The target is a UspA domain-containing protein.

Target sequence: MRSILVPIDGSDRSQKSLDFILNEFSKEKVKITLMCVNDVVLTNLINPMIIDMKVKESEKEIKSMLNRLKGKLQGYEVKTYYTIGDAGQEIIEKSIDGKFDLIVMTKSTKKNFIDSIGSVTLYVVKKSKCTVVIVPE

Starting nanobody (VHH), numbered sequentially along the chain: DVQLVESGGGLVQPGGSLRLSCVASGFTFRRYVMGWVRQAPGKGLEWVSEIWLSGNTEYADSVKGRFAISRDNAKNTLYLQMNRLKPEDTAVYYCARGEAFGNEYDYAGQGTQVTVSS

The two are predicted to dock like this:
Amino acid sequence: MRSILVPIDGSDRSQKSLDFILNEFSKEKVKITLMCVNDVVLTNLINPMIIDMKVKESEKEIKSMLNRLKGKLQGYEVKTYYTIGDAGQEIIEKSIDGKFDLIVMTKSTKKNFIDSIGSVTLYVVKKSKCTVVIVPE
Amino acid sequence: DVQLVESGGGLVQPGGSLRLSCVASGFTFRRYVMGWVRQAPGKGLEWVSEIWLSGNTEYADSVKGRFAISRDNAKNTLYLQMNRLKPEDTAVYYCARGEAFGNEYDYAGQGTQVTVSS
Repeated sequence: MRSILVPIDGSDRSQKSLDFILNEFSKEKVKITLMCVNDVVLTNLINPMIIDMKVKESEKEIKSMLNRLKGKLQGYEVKTYYTIGDAGQEIIEKSIDGKFDLIVMTKSTKKNFIDSIGSVTLYVVKKSKCTVVIVPE
Repeated sequence: DVQLVESGGGLVQPGGSLRLSCVASGFTFRRYVMGWVRQAPGKGLEWVSEIWLSGNTEYADSVKGRFAISRDNAKNTLYLQMNRLKPEDTAVYYCARGEAFGNEYDYAGQGTQVTVSS
């Protein structure tokens, strides 16, 4: 049984990873962890109170999104994972700590990057010690 | 090793208050969702409350307005302030750790007994 880490950022493009899983893996053969990183603390905001407020707001949105996406994988063994920090670094750390077999993620979430790899995806590809599956748009 | 050690339970009269503590070790406390679950005599586990990484909280309907969850990341300690206690709150209370929202806990402590009786 293979363990798959699926980073999600809430964009329509990042959800293509779920479509790939539904199409390519039998629910009895995989364990899925949907992962979201709250990276609001990486903003250029100086005021600690505003940062705290935005982190808390983003946290509620992420919970709602993870619950909704978990429902799309009905029948699969699905866990969710949430953390605060740098998306690329947290994805790599989780992949190692959780001993995942695969990371399934999208090429880019921005339409302006036709034929390019997004910055988080590029970081993960460069640093990953496990197989990375990159799902095109 | 992950350890969660609960304390603060005891015998209290209806309407009384107790404050539970859970001291955590063996992991980076501030990076985890923390929660309380309880088990009444002869019953299954019941989720009580959880607190998220940023301090957002959620409560079971049966305890809303009476219980308050909090955390002190500097002391690696989770708290549950329980007010206006009722006989149906009698249970073993467990501190629990999770990587995500919604009662997805991977470790729990030994528990502390709370008995509400006149």

All structures and binding effects are computed rather than measured, and may be mistaken.

## Design 1

The binder mutations Ser54→Glu and Glu104→Lys give a far poorer predicted binder than the starting incumbent. Ser54 hydrogen-bonds to target Glu59, and Glu104 forms a salt bridge with target Lys70. The variant has no reliable pose, but each mutation would bring like charges together, which suggests repulsion.

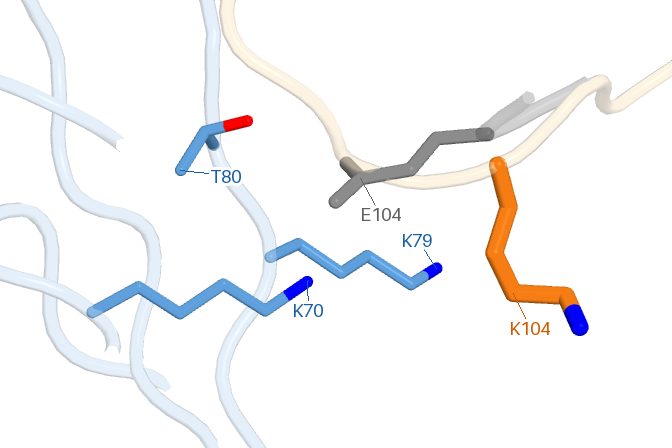
Glu104→Lys is overlaid on the incumbent's pose, with the old side chain gray, the new one orange, and target Lys70, Lys79 and Thr80 blue. The close-ups each come from a single predicted structure, whose polar contacts are dashed; some don't hold up in repeat predictions, and the text doesn't count them.

## Design 2

With Leu53→Ile and Glu99→Tyr, predicted affinity falls sharply. Leu53 lies against target Tyr82, Thr83 and Ile84, while Glu99 pairs with target Lys94. The new contacts are uncertain, but tyrosine gives up the charge, and isoleucine's earlier branch may fit the strand less well.

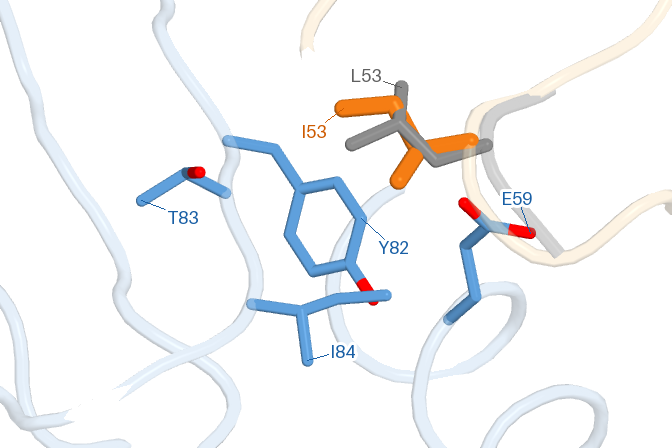
Leu53→Ile is shown with target Glu59, Tyr82, Thr83 and Ile84.

## Design 3

Arg31→His with Leu53→Trp ranks far worse, and no dependable complex emerges. Histidine, shorter and mostly neutral, is unlikely to keep the salt bridge from Arg31 to target Glu90. Tryptophan may be too bulky for leucine's place on the target strand.

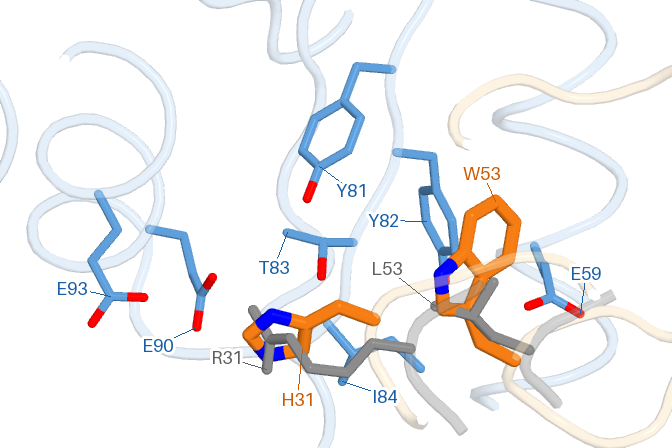
Leu53→Trp and Arg31→His appear beside target Tyr82, Ile84 and Glu90.

## Design 4

Ser54→Gln and Glu99→Leu are predicted to impair binding severely, leaving the binder's placement unresolved. Glutamine may crowd the spot where serine meets target Lys56 and Glu59, and leucine cannot replace the charge pairing of Glu99 with target Lys94.

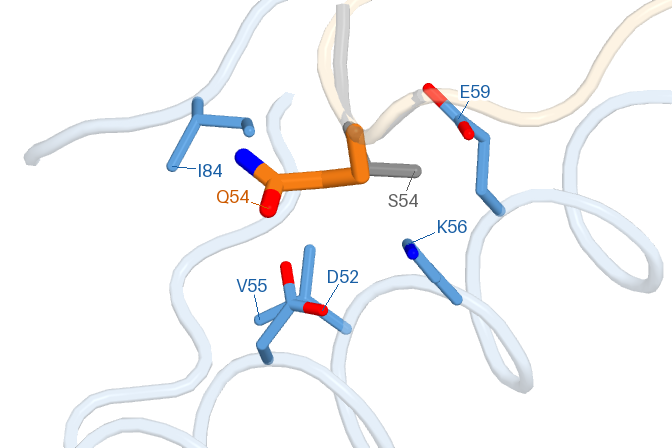
Ser54→Gln is drawn with target Val55, Lys56 and Glu59.

## Design 5

Combining Leu53→Phe and Phe101→Trp yields a much poorer predicted binder. In the incumbent, Phe101 nestles between target Tyr82 and the helix bearing Glu59, Ile62, Lys63 and Leu66, and binder Leu53 touches the same tyrosine. Enlarging both may overfill the site, though there is no trustworthy pose to confirm this.

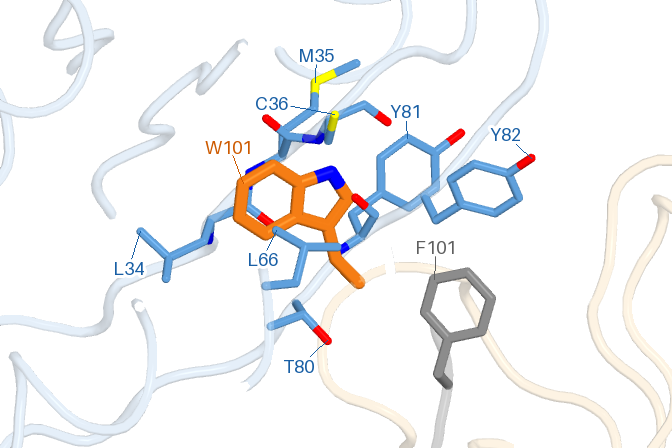
Phe101→Trp is superimposed on the incumbent's pose near target Leu66, Thr80 and Tyr82.

## Design 6

The pair Trp52→Ser and Leu53→Gln ranks far worse and cannot be placed with confidence. Trp52 covers target Glu59, Lys60 and Lys63, a surface that serine is too small to span. Glutamine also makes the strand contact at 53 polar, so lost nonpolar packing is a likely cause.

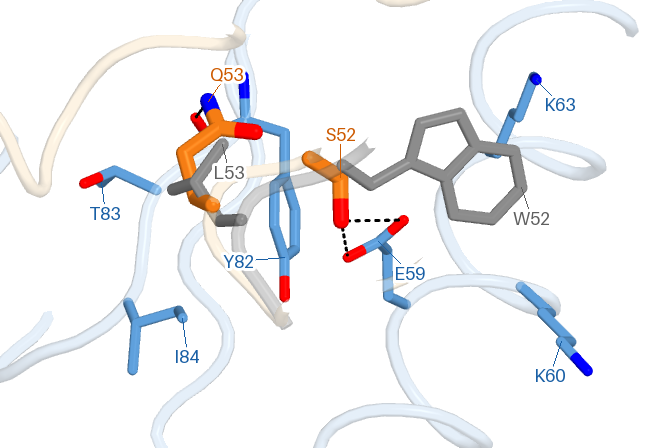
Leu53→Gln and Trp52→Ser are shown with target Lys60, Lys63, Tyr82 and Ile84.

## Design 7

Arg31→His and Leu53→Lys make predicted affinity fall steeply. No clear binding geometry results. The salt bridge to target Glu90 is probably lost, and lysine brings a charge to where leucine rests on target Tyr82 and Ile84.

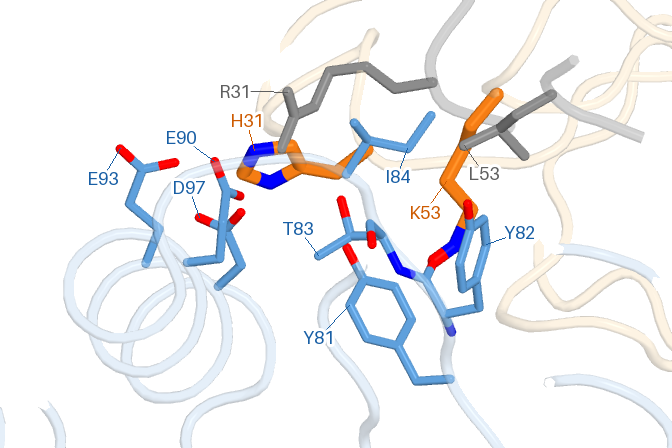
Arg31→His and Leu53→Lys appear with target Tyr82, Ile84, Glu90 and Glu93.

## Design 8

Val33→Ile and Ser54→Gly give a better predicted binder, and both carry forward in the new incumbent. Neither valine nor isoleucine at 33 touches the target steadily. Gly54 keeps the backbone hydrogen bond to target Glu59 but gives up serine's side-chain bond to it and the packing against target Lys56.

Elsewhere, Arg31 gains a salt bridge to target Glu93, and Asn56 a backbone hydrogen bond to target Glu59. Binder Glu99 loses its backbone bond to target Tyr82, while Ala100 and Phe101 ease away from target Thr80 and Ile62, respectively. Glycine may let the loop settle against the helix, but its effect cannot be separated from that of Ile33.

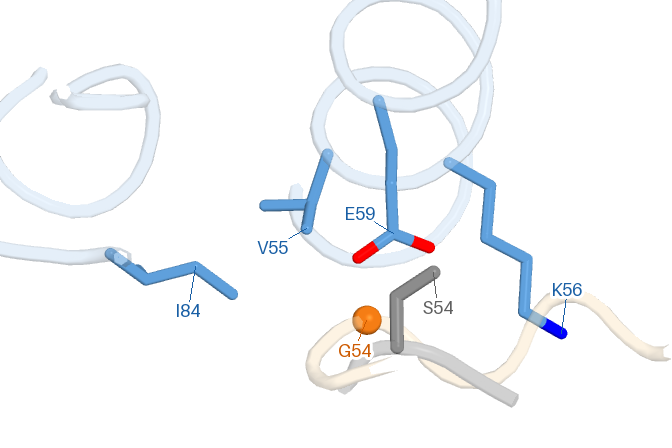
Ser54→Gly is drawn with target Val55, Lys56, Glu59 and Ile84.

## Design 9

Trp52→Lys with Asn56→Arg ranks far worse than the new incumbent. Asn56 hydrogen-bonds to target Glu59 and the backbone of target Lys56, and Trp52 rests on the same helix. The variant's pose is undetermined, but both new positive charges would face target Lys56, Lys60 and Lys63, which plausibly repel them.

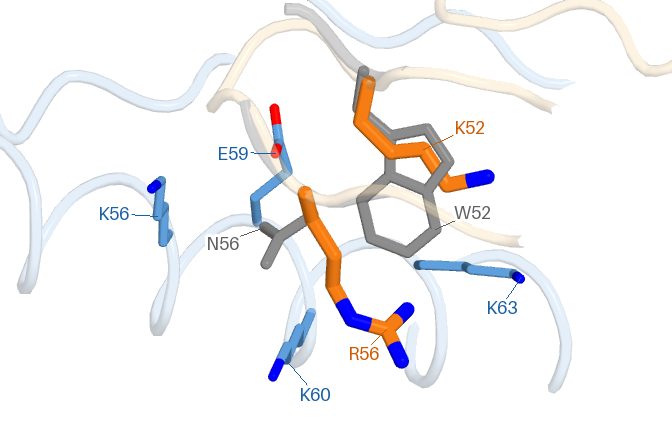
Asn56→Arg and Trp52→Lys are laid onto the incumbent's pose beside target Lys56, Glu59, Lys60 and Lys63.

## Design 10

Introducing Trp52→Asn and Glu104→Ala is predicted to impair binding greatly. No reliable complex is obtained, presumably because the pair removes both the broad ring on the target helix and the salt bridge to target Lys70.

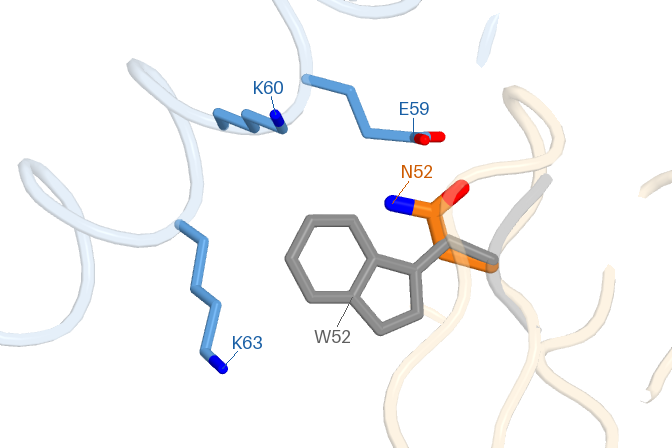
Trp52→Asn is overlaid on the incumbent's pose with target Glu59, Lys60 and Lys63.

## Design 11

With Asn56→Asp and Ala100→Ser, the nanobody is a far poorer predicted binder and lacks a settled pose. Aspartate replaces a hydrogen-bond donor with a negative charge beside target Glu59. Ala100 only grazes target Thr80, so its contacts say little about serine's effect.

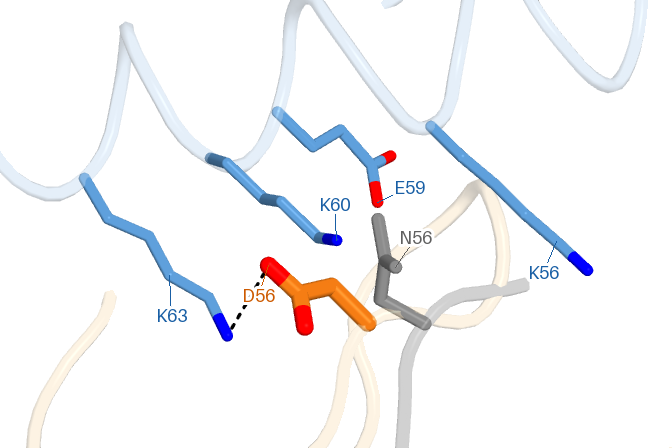
Asn56→Asp is shown with target Lys56, Glu59, Lys60 and Lys63.

## Design 12

Glu99→Trp with Phe101→Val ranks worse. Trp99 lies along target Lys79, Thr80 and Tyr81 but forfeits the salt bridge to Lys94. Val101 keeps target Lys63 and Leu66, loses Glu59 and Tyr82, and picks up Asn67 and Thr80. Binder residues 100 and 101 also gain backbone hydrogen bonds to target Thr80, which apparently do not make up for the lost charge pair and phenyl ring.

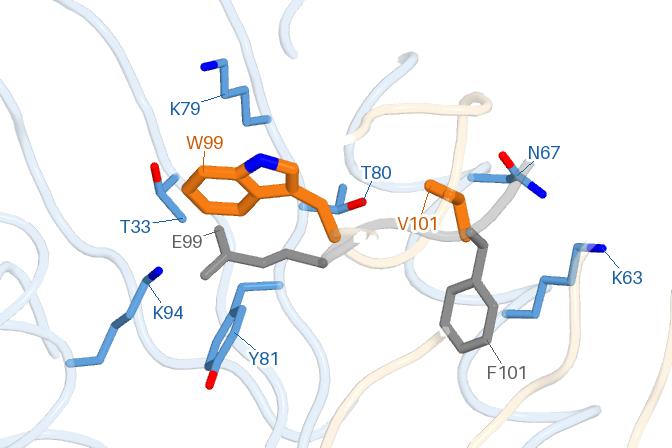
Phe101→Val and Glu99→Trp appear with target Lys63, Thr80, Tyr81 and Lys94.

## Design 13

After Glu99→Asp and Ala100→Met, predicted affinity falls a long way. Met100 reaches target Tyr82, but Asp99 holds neither Tyr81 nor Lys94 of the target, and binder Glu104 loses its salt bridge. Aspartate keeps the charge, so reach seems to matter at 99, although methionine could also displace the loop.

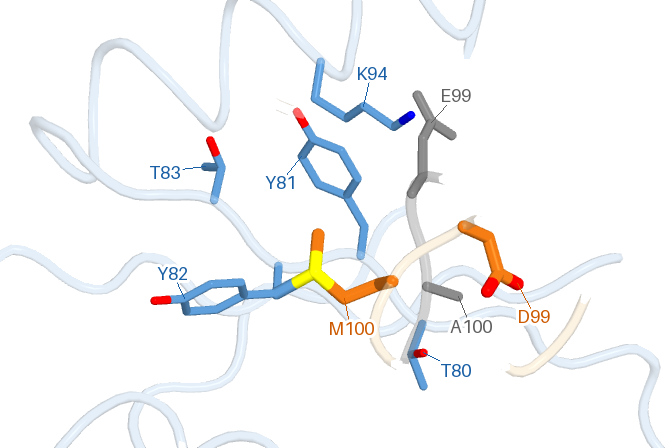
Ala100→Met and Glu99→Asp are drawn with target Tyr81, Tyr82 and Lys94.

## Design 14

Gly54→Tyr and Asn56→Lys produce a much poorer predicted binder whose contacts cannot be assigned. Tyrosine probably lacks room where glycine approaches target Glu59, and lysine trades asparagine's hydrogen-bonding amide for a positive charge near target Lys56 and Lys60.

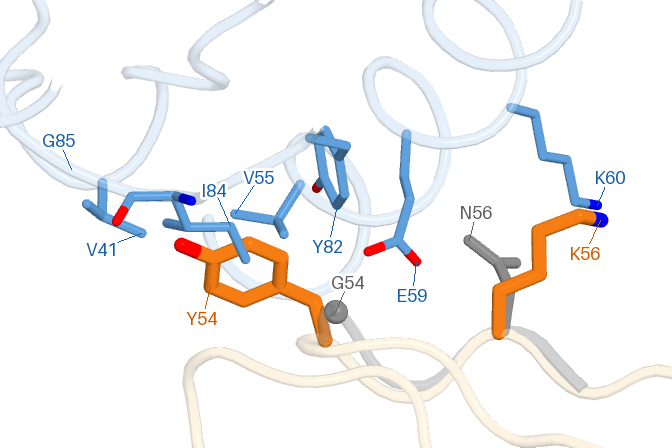
Asn56→Lys and Gly54→Tyr are superimposed on the incumbent's pose near target Val55, Glu59, Lys60 and Ile84.

## Design 15

Leu53→Trp and Glu99→Val are predicted to impair binding heavily, with no credible pose. As in design 3, tryptophan may overcrowd leucine's site on target Tyr82, Thr83 and Ile84. Valine, meanwhile, offers no charge to target Lys94.

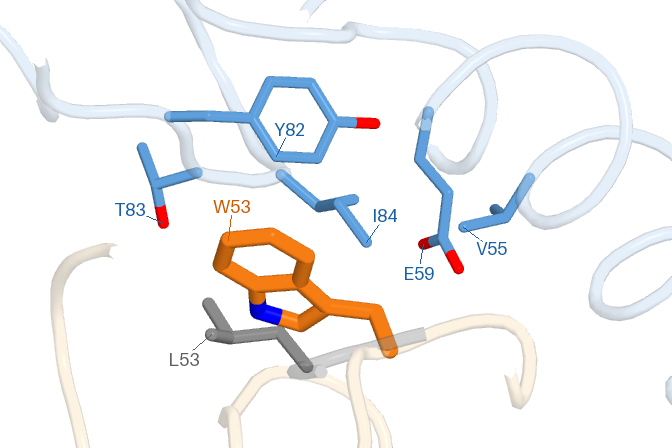
Leu53→Trp is shown with target Glu59, Tyr82, Thr83 and Ile84.

## Design 16

Glu99→Gln together with Phe101→Leu ranks far worse. Gln99 merely brushes target Tyr81 and Lys94, which suggests that glutamate's length without its charge is insufficient. Leu101 retains target Leu66 but exchanges Glu59, Lys63 and Tyr82 for Asn67 and Thr80. As in design 12, binder Trp52 shifts from target Lys60 toward Tyr82.

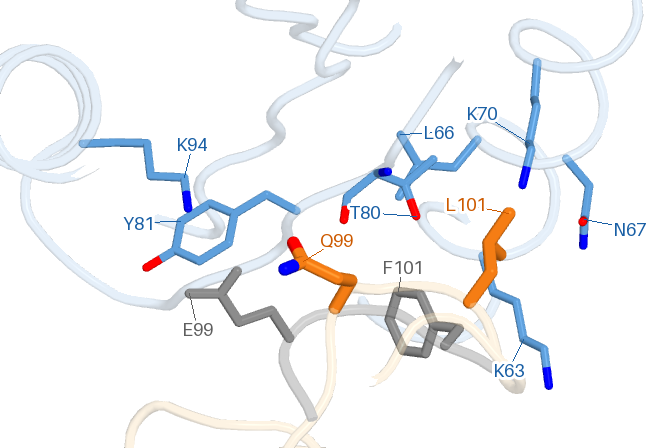
Phe101→Leu and Glu99→Gln appear beside target Leu66, Asn67, Thr80 and Lys94.

## Design 17

With Glu58→Phe and Ala100→Ser, predicted affinity falls drastically, and the binder has no well-defined position. Phenylalanine removes the salt bridge from Glu58 to target Lys63. This is a plausible cause, although it is not tested apart from the serine near target Thr80.

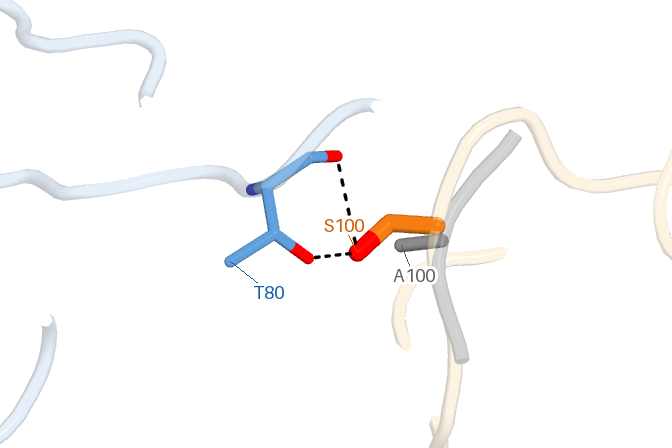
Ala100→Ser is drawn beside target Thr80.

## Design 18

Arg31→Lys and Ala100→Ser are predicted to improve binding, and this design becomes the incumbent. Lys31 keeps the salt bridge to target Glu90 but not that to Glu93. Where alanine made only glancing contact, Ser100 hydrogen-bonds to target Thr80 and sits against Thr80 and Tyr81. Binder Glu99 regains its backbone bond to target Tyr82, and Phe101 again meets target Ile62. In exchange, Asn56 loses its backbone bond to target Glu59, and Glu104 its salt bridge to target Lys70.

A closer fit to the strand may explain the gain, though neither mutation is tested alone. Serine's presence here suggests that designs 11 and 17 suffer mainly from their other mutations.

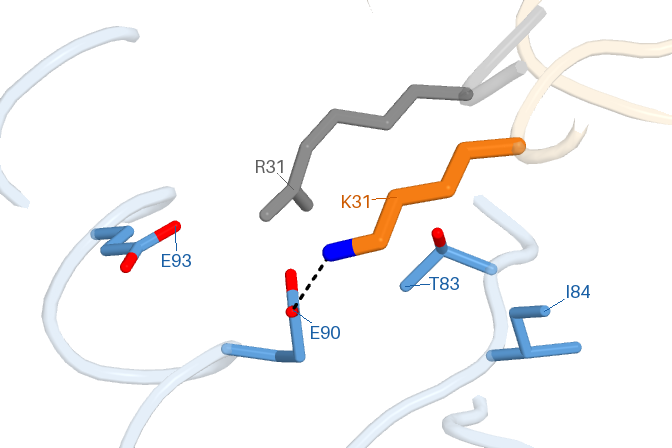
Arg31→Lys is shown with target Thr83, Ile84, Glu90 and Glu93.

## Final design and target preferences

Design 18 is the best overall and a far better predicted binder than the start, with a moderately confident modelled interface. It carries Arg31→Lys, Val33→Ile, Ser54→Gly and Ala100→Ser.

Final sequence: DVQLVESGGGLVQPGGSLRLSCVASGFTFRKYIMGWVRQAPGKGLEWVSEIWLGGNTEYADSVKGRFAISRDNAKNTLYLQMNRLKPEDTAVYYCARGESFGNEYDYAGQGTQVTVSS

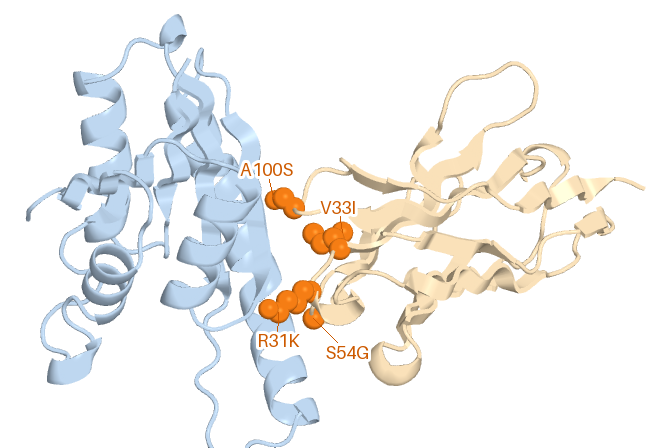
The final complex is shown with the target pale blue, the binder pale orange, and side chains that differ from the start as orange spheres.

The predictions favor a binder that grips both the target's lysine-rich helix and its neighboring strand, though paired mutations make each positional preference an inference. On the helix, they favor a broad aromatic at binder position 52, glycine at 54, a neutral amide at 56 and an acid at 58. On the strand, they favor leucine at 53 and a small hydroxyl at 100, with phenylalanine at 101 spanning both surfaces. Glutamate at 99 has the charge and reach for target Lys94, and a positive residue at 31 suits target Glu90.

The changes to avoid, by these predictions, are added bulk at 53 or 54, smaller side chains at 52, resizing at 101, charges at 54 or 56, and replacement of glutamate at 58 or 99.